Nanobody substitutions against RelE

The target is the bacterial addiction module toxin RelE: MNRNISISKSADRFLSRVPRKHAAQIAKKIVALLEDPRPEDSISMKGSVFFRVDSGEYRIVYRFDNSTVFVSVIGKRNDGDVYRKAKRVE

The starting binder is a nanobody, numbered sequentially along its chain: QVQLVESGGGVVQPGRSLRLSCAASGSYVFILVMGWYRQAPGKQRELVASIDAITGSTNYADSVKGRFTISRDNSKNTMYLQMNSLKPEDTAVYYCYAVLVARAPDGYSHRYDYWGQGTQVTVSS

A model of the two together, with the target as the first chain:
Amino acid sequence: MNRNISISKSADRFLSRVPRKHAAQIAKKIVALLEDPRPEDSISMKGSVFFRVDSGEYRIVYRFDNSTVFVSVIGKRNDGDVYRKAKRVE
Amino acid sequence: QVQLVESGGGVVQPGRSLRLSCAASGSYVFILVMGWYRQAPGKQRELVASIDAITGSTNYADSVKGRFTISRDNSKNTMYLQMNSLKPEDTAVYYCYAVLVARAPDGYSHRYDYWGQGTQVTVSS
């Protein structure tokens, strides 16, 4: 049974600004989280409820429960600002 | 506001072809699934064909396999159903269907199902 998806305003805005090909790659990674929210490349972010996965040069910060994956922030990998933005969305 | 608009229906003789189109318009984040359902008078709506918008994987009802082909034009957010070797039992209203992630009034984006208005396909001598 697939989980529902919730995309923050921040993540939605980021997706609208990247090249279409990159947005499709990010979307593919997000959809995979609906079936398995803890893939092997998922990392728990210490001191928070968030996890992260990467899609190429991009990082997806999310949390989940039994029914829903919540995408909080999408940003460039190695951008420290991604983590700070995730805490504000929390 | 998201809208699905079908076109391409009509009246044709058995053995002929039609091509249905469905365009998704409005504000959405991305498309997860697109497909076609059909409903003949007095019958339940049934899946005809679907395509996973992320992987490109397709699914077809047994009654249309080998005759119908679903495809997408990613650049136009348009889906097509090529219907060959049409039979009288294909007569129905055909509905475009999509699962999208779209912005809700609460300011978040969520997963939603959308339906088109339908286009009539009639296969008759």

All structures and binding outcomes here are predicted by a model, and none has been measured.

1. What does R111K, in CDR3, do to the binder's predicted affinity for the target? It raises it. Arginine grazes target N2, R3, N4 and I5, and lysine grazes all but N2. The difference may lie in how the interface settles around the slimmer side chain: binder F30 and V101 gain packing against target I7, and binder H110 against S6, while binder V29 and S109 lose their packing against D12 and I7, respectively. R111K is carried forward.

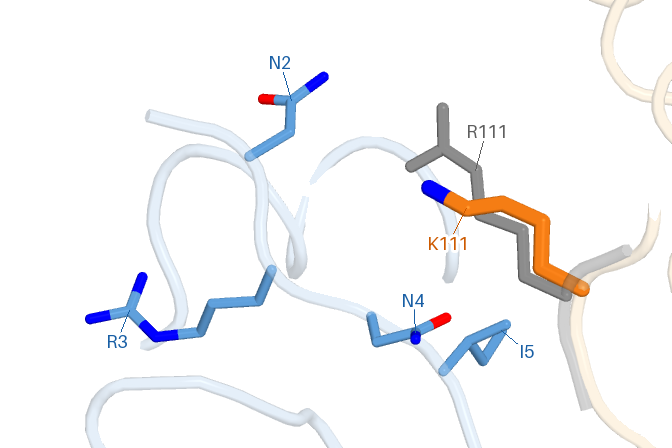
R111K near target N2, R3, N4 and I5, with the old side chain gray, the new one orange and target residues blue. Here and below, any dashes link polar atoms that lie close in one sampled model; the text counts only contacts that most of the models share.

2. How would T55V, in CDR2, change the binder's modelled engagement with the target? It leaves engagement about the same. Neither threonine nor the similarly sized valine makes a lasting contact here, so exchanging a hydroxyl for a methyl probably matters little. The best design so far keeps T55.

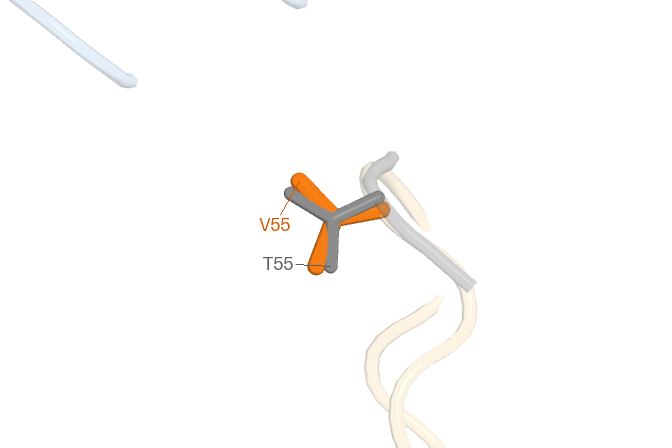
T55V, with no target residue near enough to draw.

3. Is predicted binding preserved, improved or reduced following L32I, in CDR1? It is improved. Leucine only brushes V31 on a target helix, whereas isoleucine packs against it. The two are equally large and both hydrophobic, so branching closer to the backbone seems to give the better fit. L32I is kept.

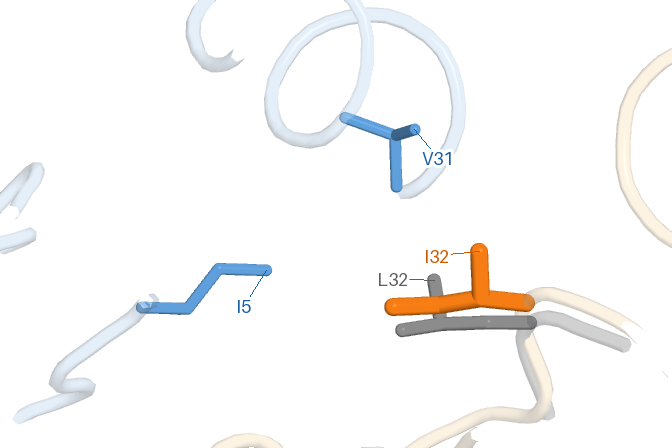
L32I beside target I5 and V31.

4. Does combining V29R in CDR1 with G107E and S109H in CDR3 leave computed binding unchanged? No, it falls sharply. Where valine grazed target D12 and L15, R29 forms a salt bridge and a backbone hydrogen bond with D12, packs against L15 and hydrogen-bonds to S16. However, E107 loses glycine's light touch on target K9, and H109 trades serine's backbone hydrogen bond with target I7 for packing against I7 and D12. Binder V101 also loses its packing with I7. These losses may outweigh the gains, but no single substitution can be blamed, and all are dropped.

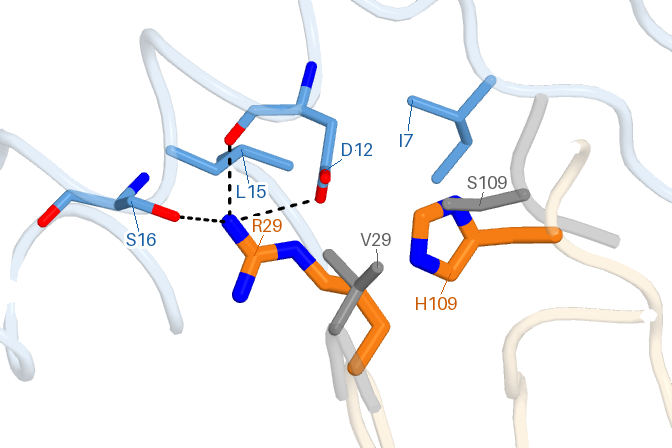
S109H and V29R with target I7, D12, L15 and S16.

5. What does Y112K, in CDR3, do to predicted affinity? It raises it. Neither tyrosine nor lysine holds a steady contact with the target, so the contacts do not explain the gain. Y112K joins R111K and L32I in the best design so far.

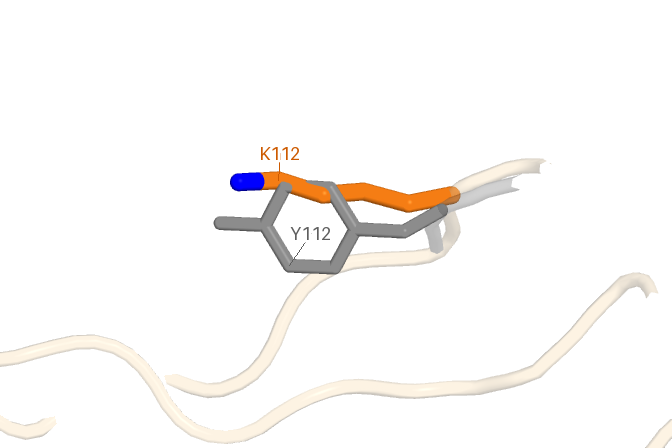
Y112K, with no target residue within drawing range.

6. How would I54W, in CDR2, change modelled engagement? It weakens it greatly. Isoleucine lies against target A27, K28 and V31, and tryptophan keeps those contacts and extends to A24. Despite the wider reach, its large, rigid ring may suit this helical surface less well than a compact aliphatic group. I54 stays.

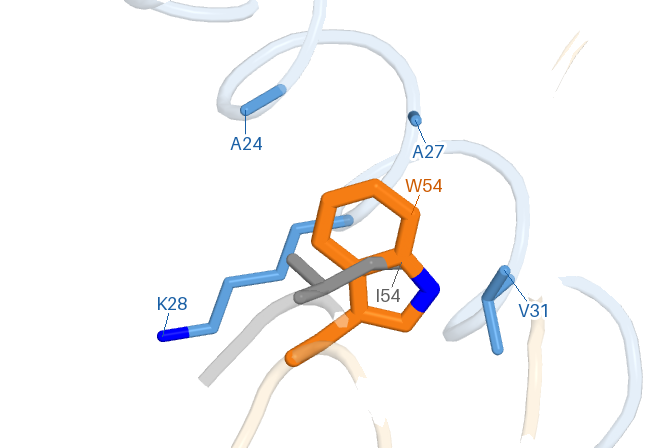
I54W against target A24, A27, K28 and V31.

7. Is predicted binding preserved, improved or reduced following V29T, in CDR1? It is preserved. In the best design so far, valine rests against target D12. Threonine, with nearly the same shape, does likewise and adds a hydrogen bond, which perhaps only repays the cost of taking its hydroxyl out of water. V29 is retained.

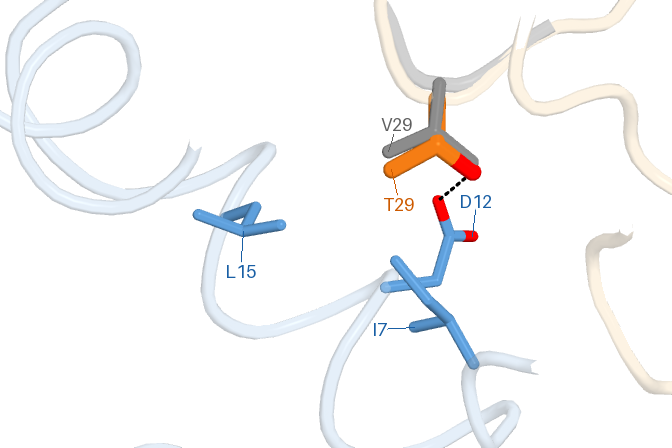
V29T near target I7, D12 and L15.

8. Does S109I, in CDR3, leave computed binding unchanged? No, it drops steeply. Serine's backbone hydrogen-bonds to the backbone of I7 on a target strand, while the isoleucine candidate cannot be placed on the target with confidence. So close an approach of two backbones may leave room for only a small side chain. S109 stays.

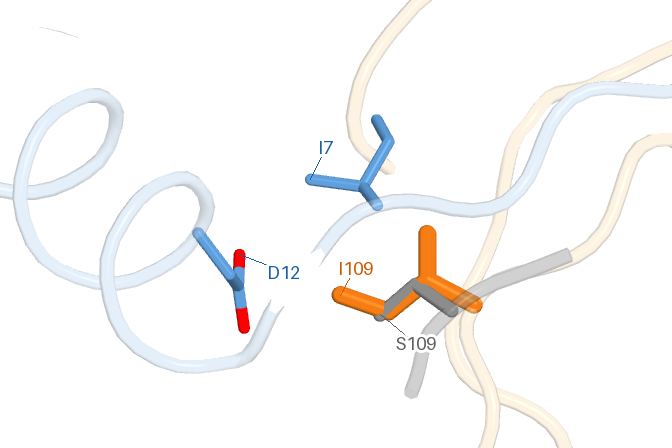
S109I with target I7 and D12.

9. What do F30E in CDR1, I54L in CDR2 and Y108Q in CDR3 together do to predicted affinity? They lower it greatly. Beforehand, F30 packs against target I7 and A27, I54 against A27, K28 and V31, and Y108 against S8. Afterward, there is no reliable arrangement of the complex. Putting a charge on the nonpolar patch beneath F30 is a plausible cause, though the candidate does not isolate it. The set is discarded.

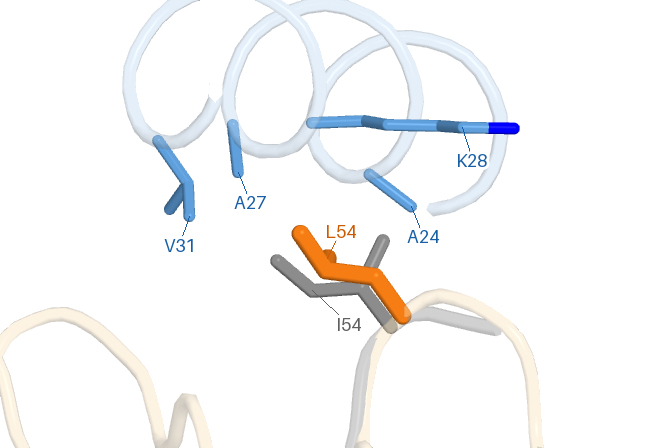
I54L, with the candidate overlaid on the earlier design's pose, near target A24, A27, K28 and V31.

10. How would I32L, which restores the original CDR1 residue, change modelled engagement? It weakens it. Isoleucine's packing against target V31 gives way to leucine's glancing contacts with I5 and V31, and binder I54 loses its packing against target A27. This supports the idea that side-chain shape matters here, and I32 remains.

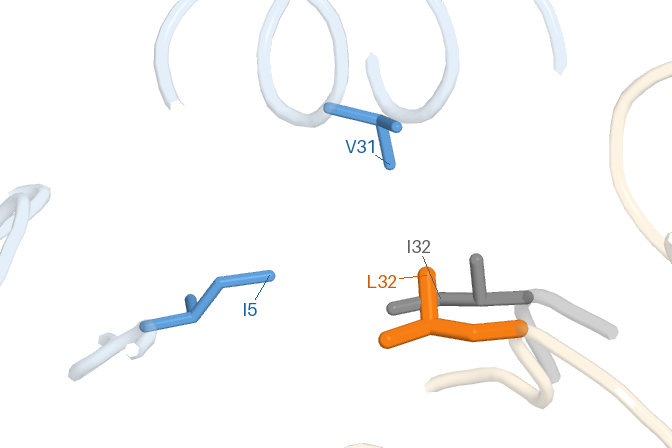
I32L beside target I5 and V31.

11. Is predicted binding preserved, improved or reduced following I54V in CDR2 with R103T and S109R in CDR3? It is much reduced. The shorter V54 keeps target K28 but loses A27 and V31. T103 gives up arginine's packing and salt bridge with target D12. R109 keeps the backbone bond to target I7, packs against I7, K9 and D12, and forms its own salt bridge with D12, while binder Y108 loses its packing on S8. The replacement bridge apparently cannot make up for the rest, although the separate effects are unknown. None is kept.

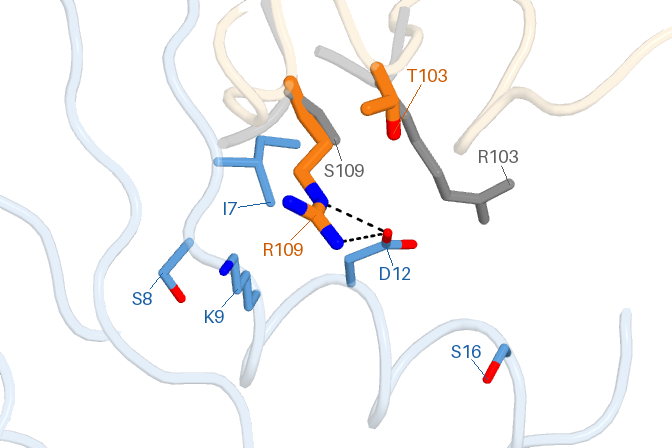
S109R and R103T with target I7, S8, K9, D12 and S16.

12. Does H110F, in CDR3, leave computed binding unchanged? No, it goes down. Histidine lightly touches target I5 and S6, and phenylalanine packs against S6. Closer contact does not account for the decline, though a ring with no polar group may be a poor neighbor for serine. H110 stays.

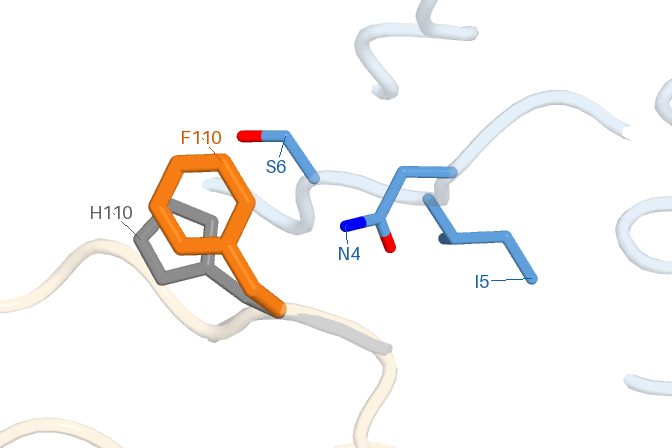
H110F near target N4, I5 and S6.

13. What do I32V in CDR1 and Y108K and S109I in CDR3 do to predicted affinity? They lower it sharply. The old residues pack against target V31, pack against S8 and bond to the backbone of I7, respectively, but the new complex is too uncertain for contacts to be read. S109I had this effect alone, so little can be learned about the other two. All are set aside.

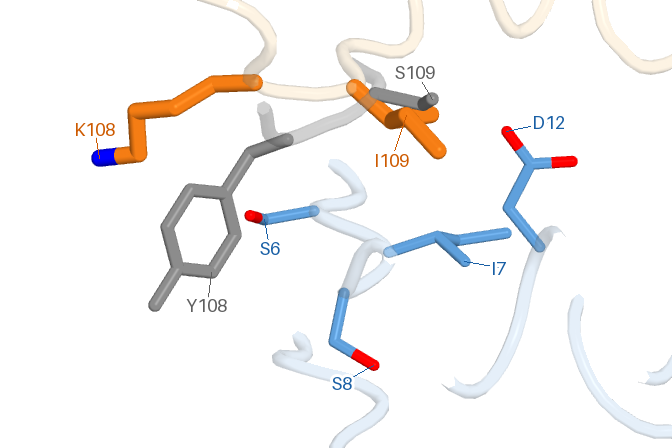
S109I and Y108K, with the candidate overlaid on the earlier design's pose, near target S6, I7, S8 and D12.

14. How would I54L in CDR2, with Y108R and H110Y in CDR3, change modelled engagement? Together they strengthen it. L54 keeps isoleucine's contacts with target A27, K28 and V31. Where Y108 packed only against target S8, R108 lies along S6, I7 and S8, hydrogen-bonds to the side chain and backbone of S6, and forms a salt bridge with E90. Y110 packs against target S6, which histidine only skimmed, and binder F30 gains target L15. Arginine's length and charge look well suited to this polar site, but the credit belongs to the set, which is carried forward whole.

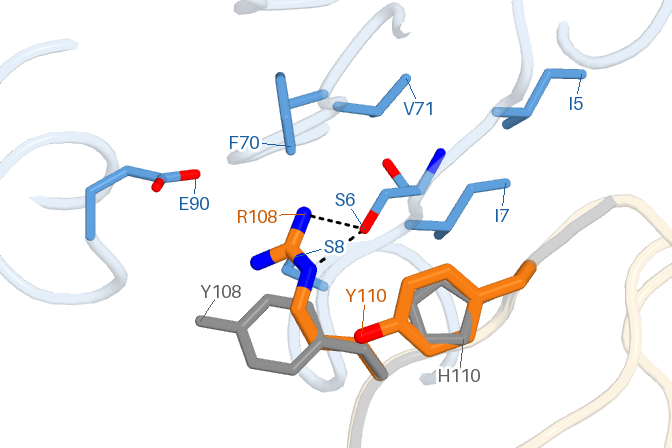
Y108R and H110Y with target I5, S6, I7, S8, F70, V71 and E90.

15. Is predicted binding preserved, improved or reduced following K111V, in CDR3? It is greatly reduced. In the best design so far, K111 hydrogen-bonds through its backbone to target N4 and I5 and packs against N4, I5 and L34. Valine keeps the bonds but packs only against I5. Binder R108 also loses packing on target S6, although binder F30 gains V31. The site seems to need a long, slender side chain, and K111 stays.

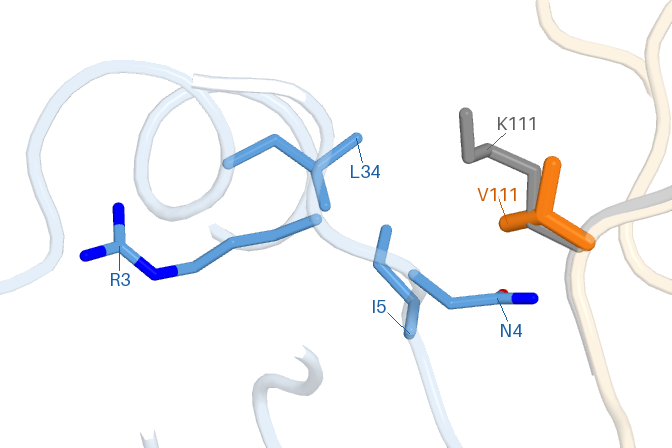
K111V near target R3, N4, I5 and L34.

16. Does V29G, in CDR1, leave computed binding unchanged? No, it falls a long way. Valine packs against target D12, which glycine hardly reaches. Removing the side chain may also loosen the loop that carries binder F30 and I32. Since threonine was tolerated, shape probably matters more here than hydrophobicity. V29 is retained.

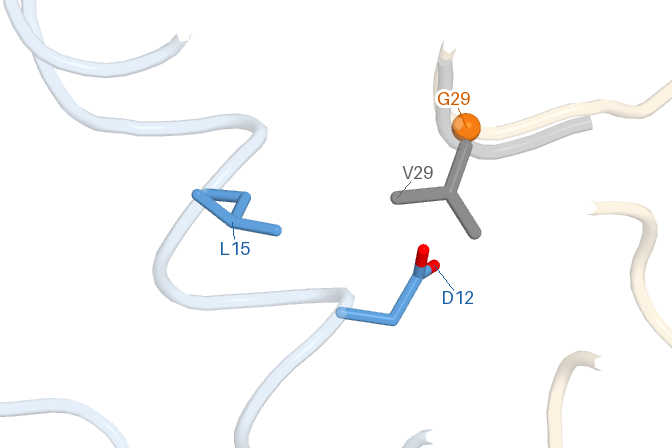
V29G beside target D12 and L15.

17. What does R108W, in CDR3, do to predicted affinity? It lowers it greatly. Tryptophan packs against target I7 and D12 but loses arginine's hydrogen bonds to S6, packing on S6 and S8, and salt bridge with E90. Binder K111 also loses its bond and packing with target N4. An uncharged ring apparently cannot replace that polar network, so R108 stays.

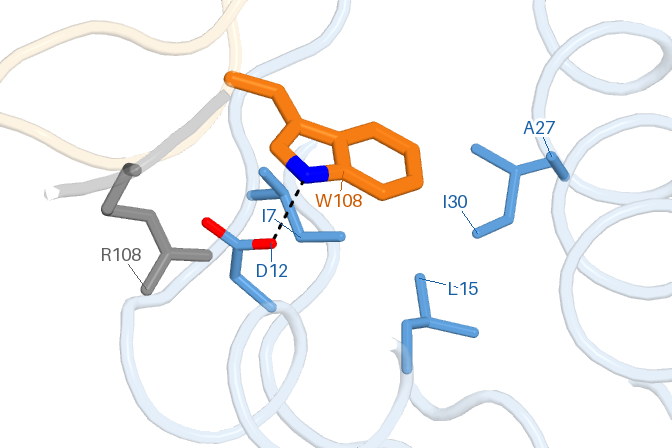
R108W, with the old binder overlaid on the new pose, near target I7, D12, L15, A27 and I30.

The best design overall is candidate 14, which carries L32I, I54L, Y108R, H110Y, R111K and Y112K. It has a confidently modelled interface and is predicted to bind far better than the starting nanobody.

Its sequence is: QVQLVESGGGVVQPGRSLRLSCAASGSYVFIIVMGWYRQAPGKQRELVASIDALTGSTNYADSVKGRFTISRDNSKNTMYLQMNSLKPEDTAVYYCYAVLVARAPDGRSYKKDYWGQGTQVTVSS

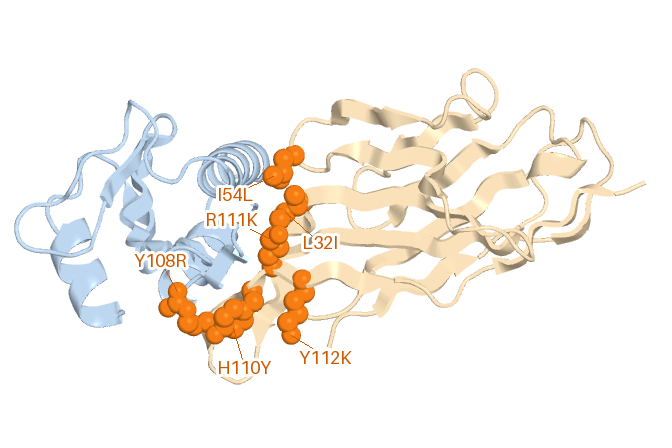
The whole final complex, with the target pale blue, the binder pale orange and side chains that differ from the start as orange spheres.

The predictions favor a binder whose CDR3 runs along the target strand from N4 to I7, held by backbone hydrogen bonds from binder positions 109 and 111. They favor a small serine at 109, lysine at 111 to reach target L34, and arginine at 108 to link target S6 and E90. Binder V101 packs against target I7, and R103 pairs with D12. Y110 covers target S6, though it was tried only in combination, and K112 is preferred for reasons the contacts do not show.

Against the target's helices, the predictions favor closely fitted, mostly nonpolar side chains: valine or threonine at binder 29 beside D12, phenylalanine at 30 spanning I7, L15 and A27, isoleucine at 32 on V31, and leucine or isoleucine at 54 across A27, K28 and V31.

They argue against tryptophan at binder 54 or 108, glycine at 29, leucine at 32, phenylalanine at 110 and valine at 111. Every candidate with a larger residue at 109 also fares much worse. Extra contacts alone do not ensure better predicted binding, especially when existing backbone bonds or salt bridges are lost.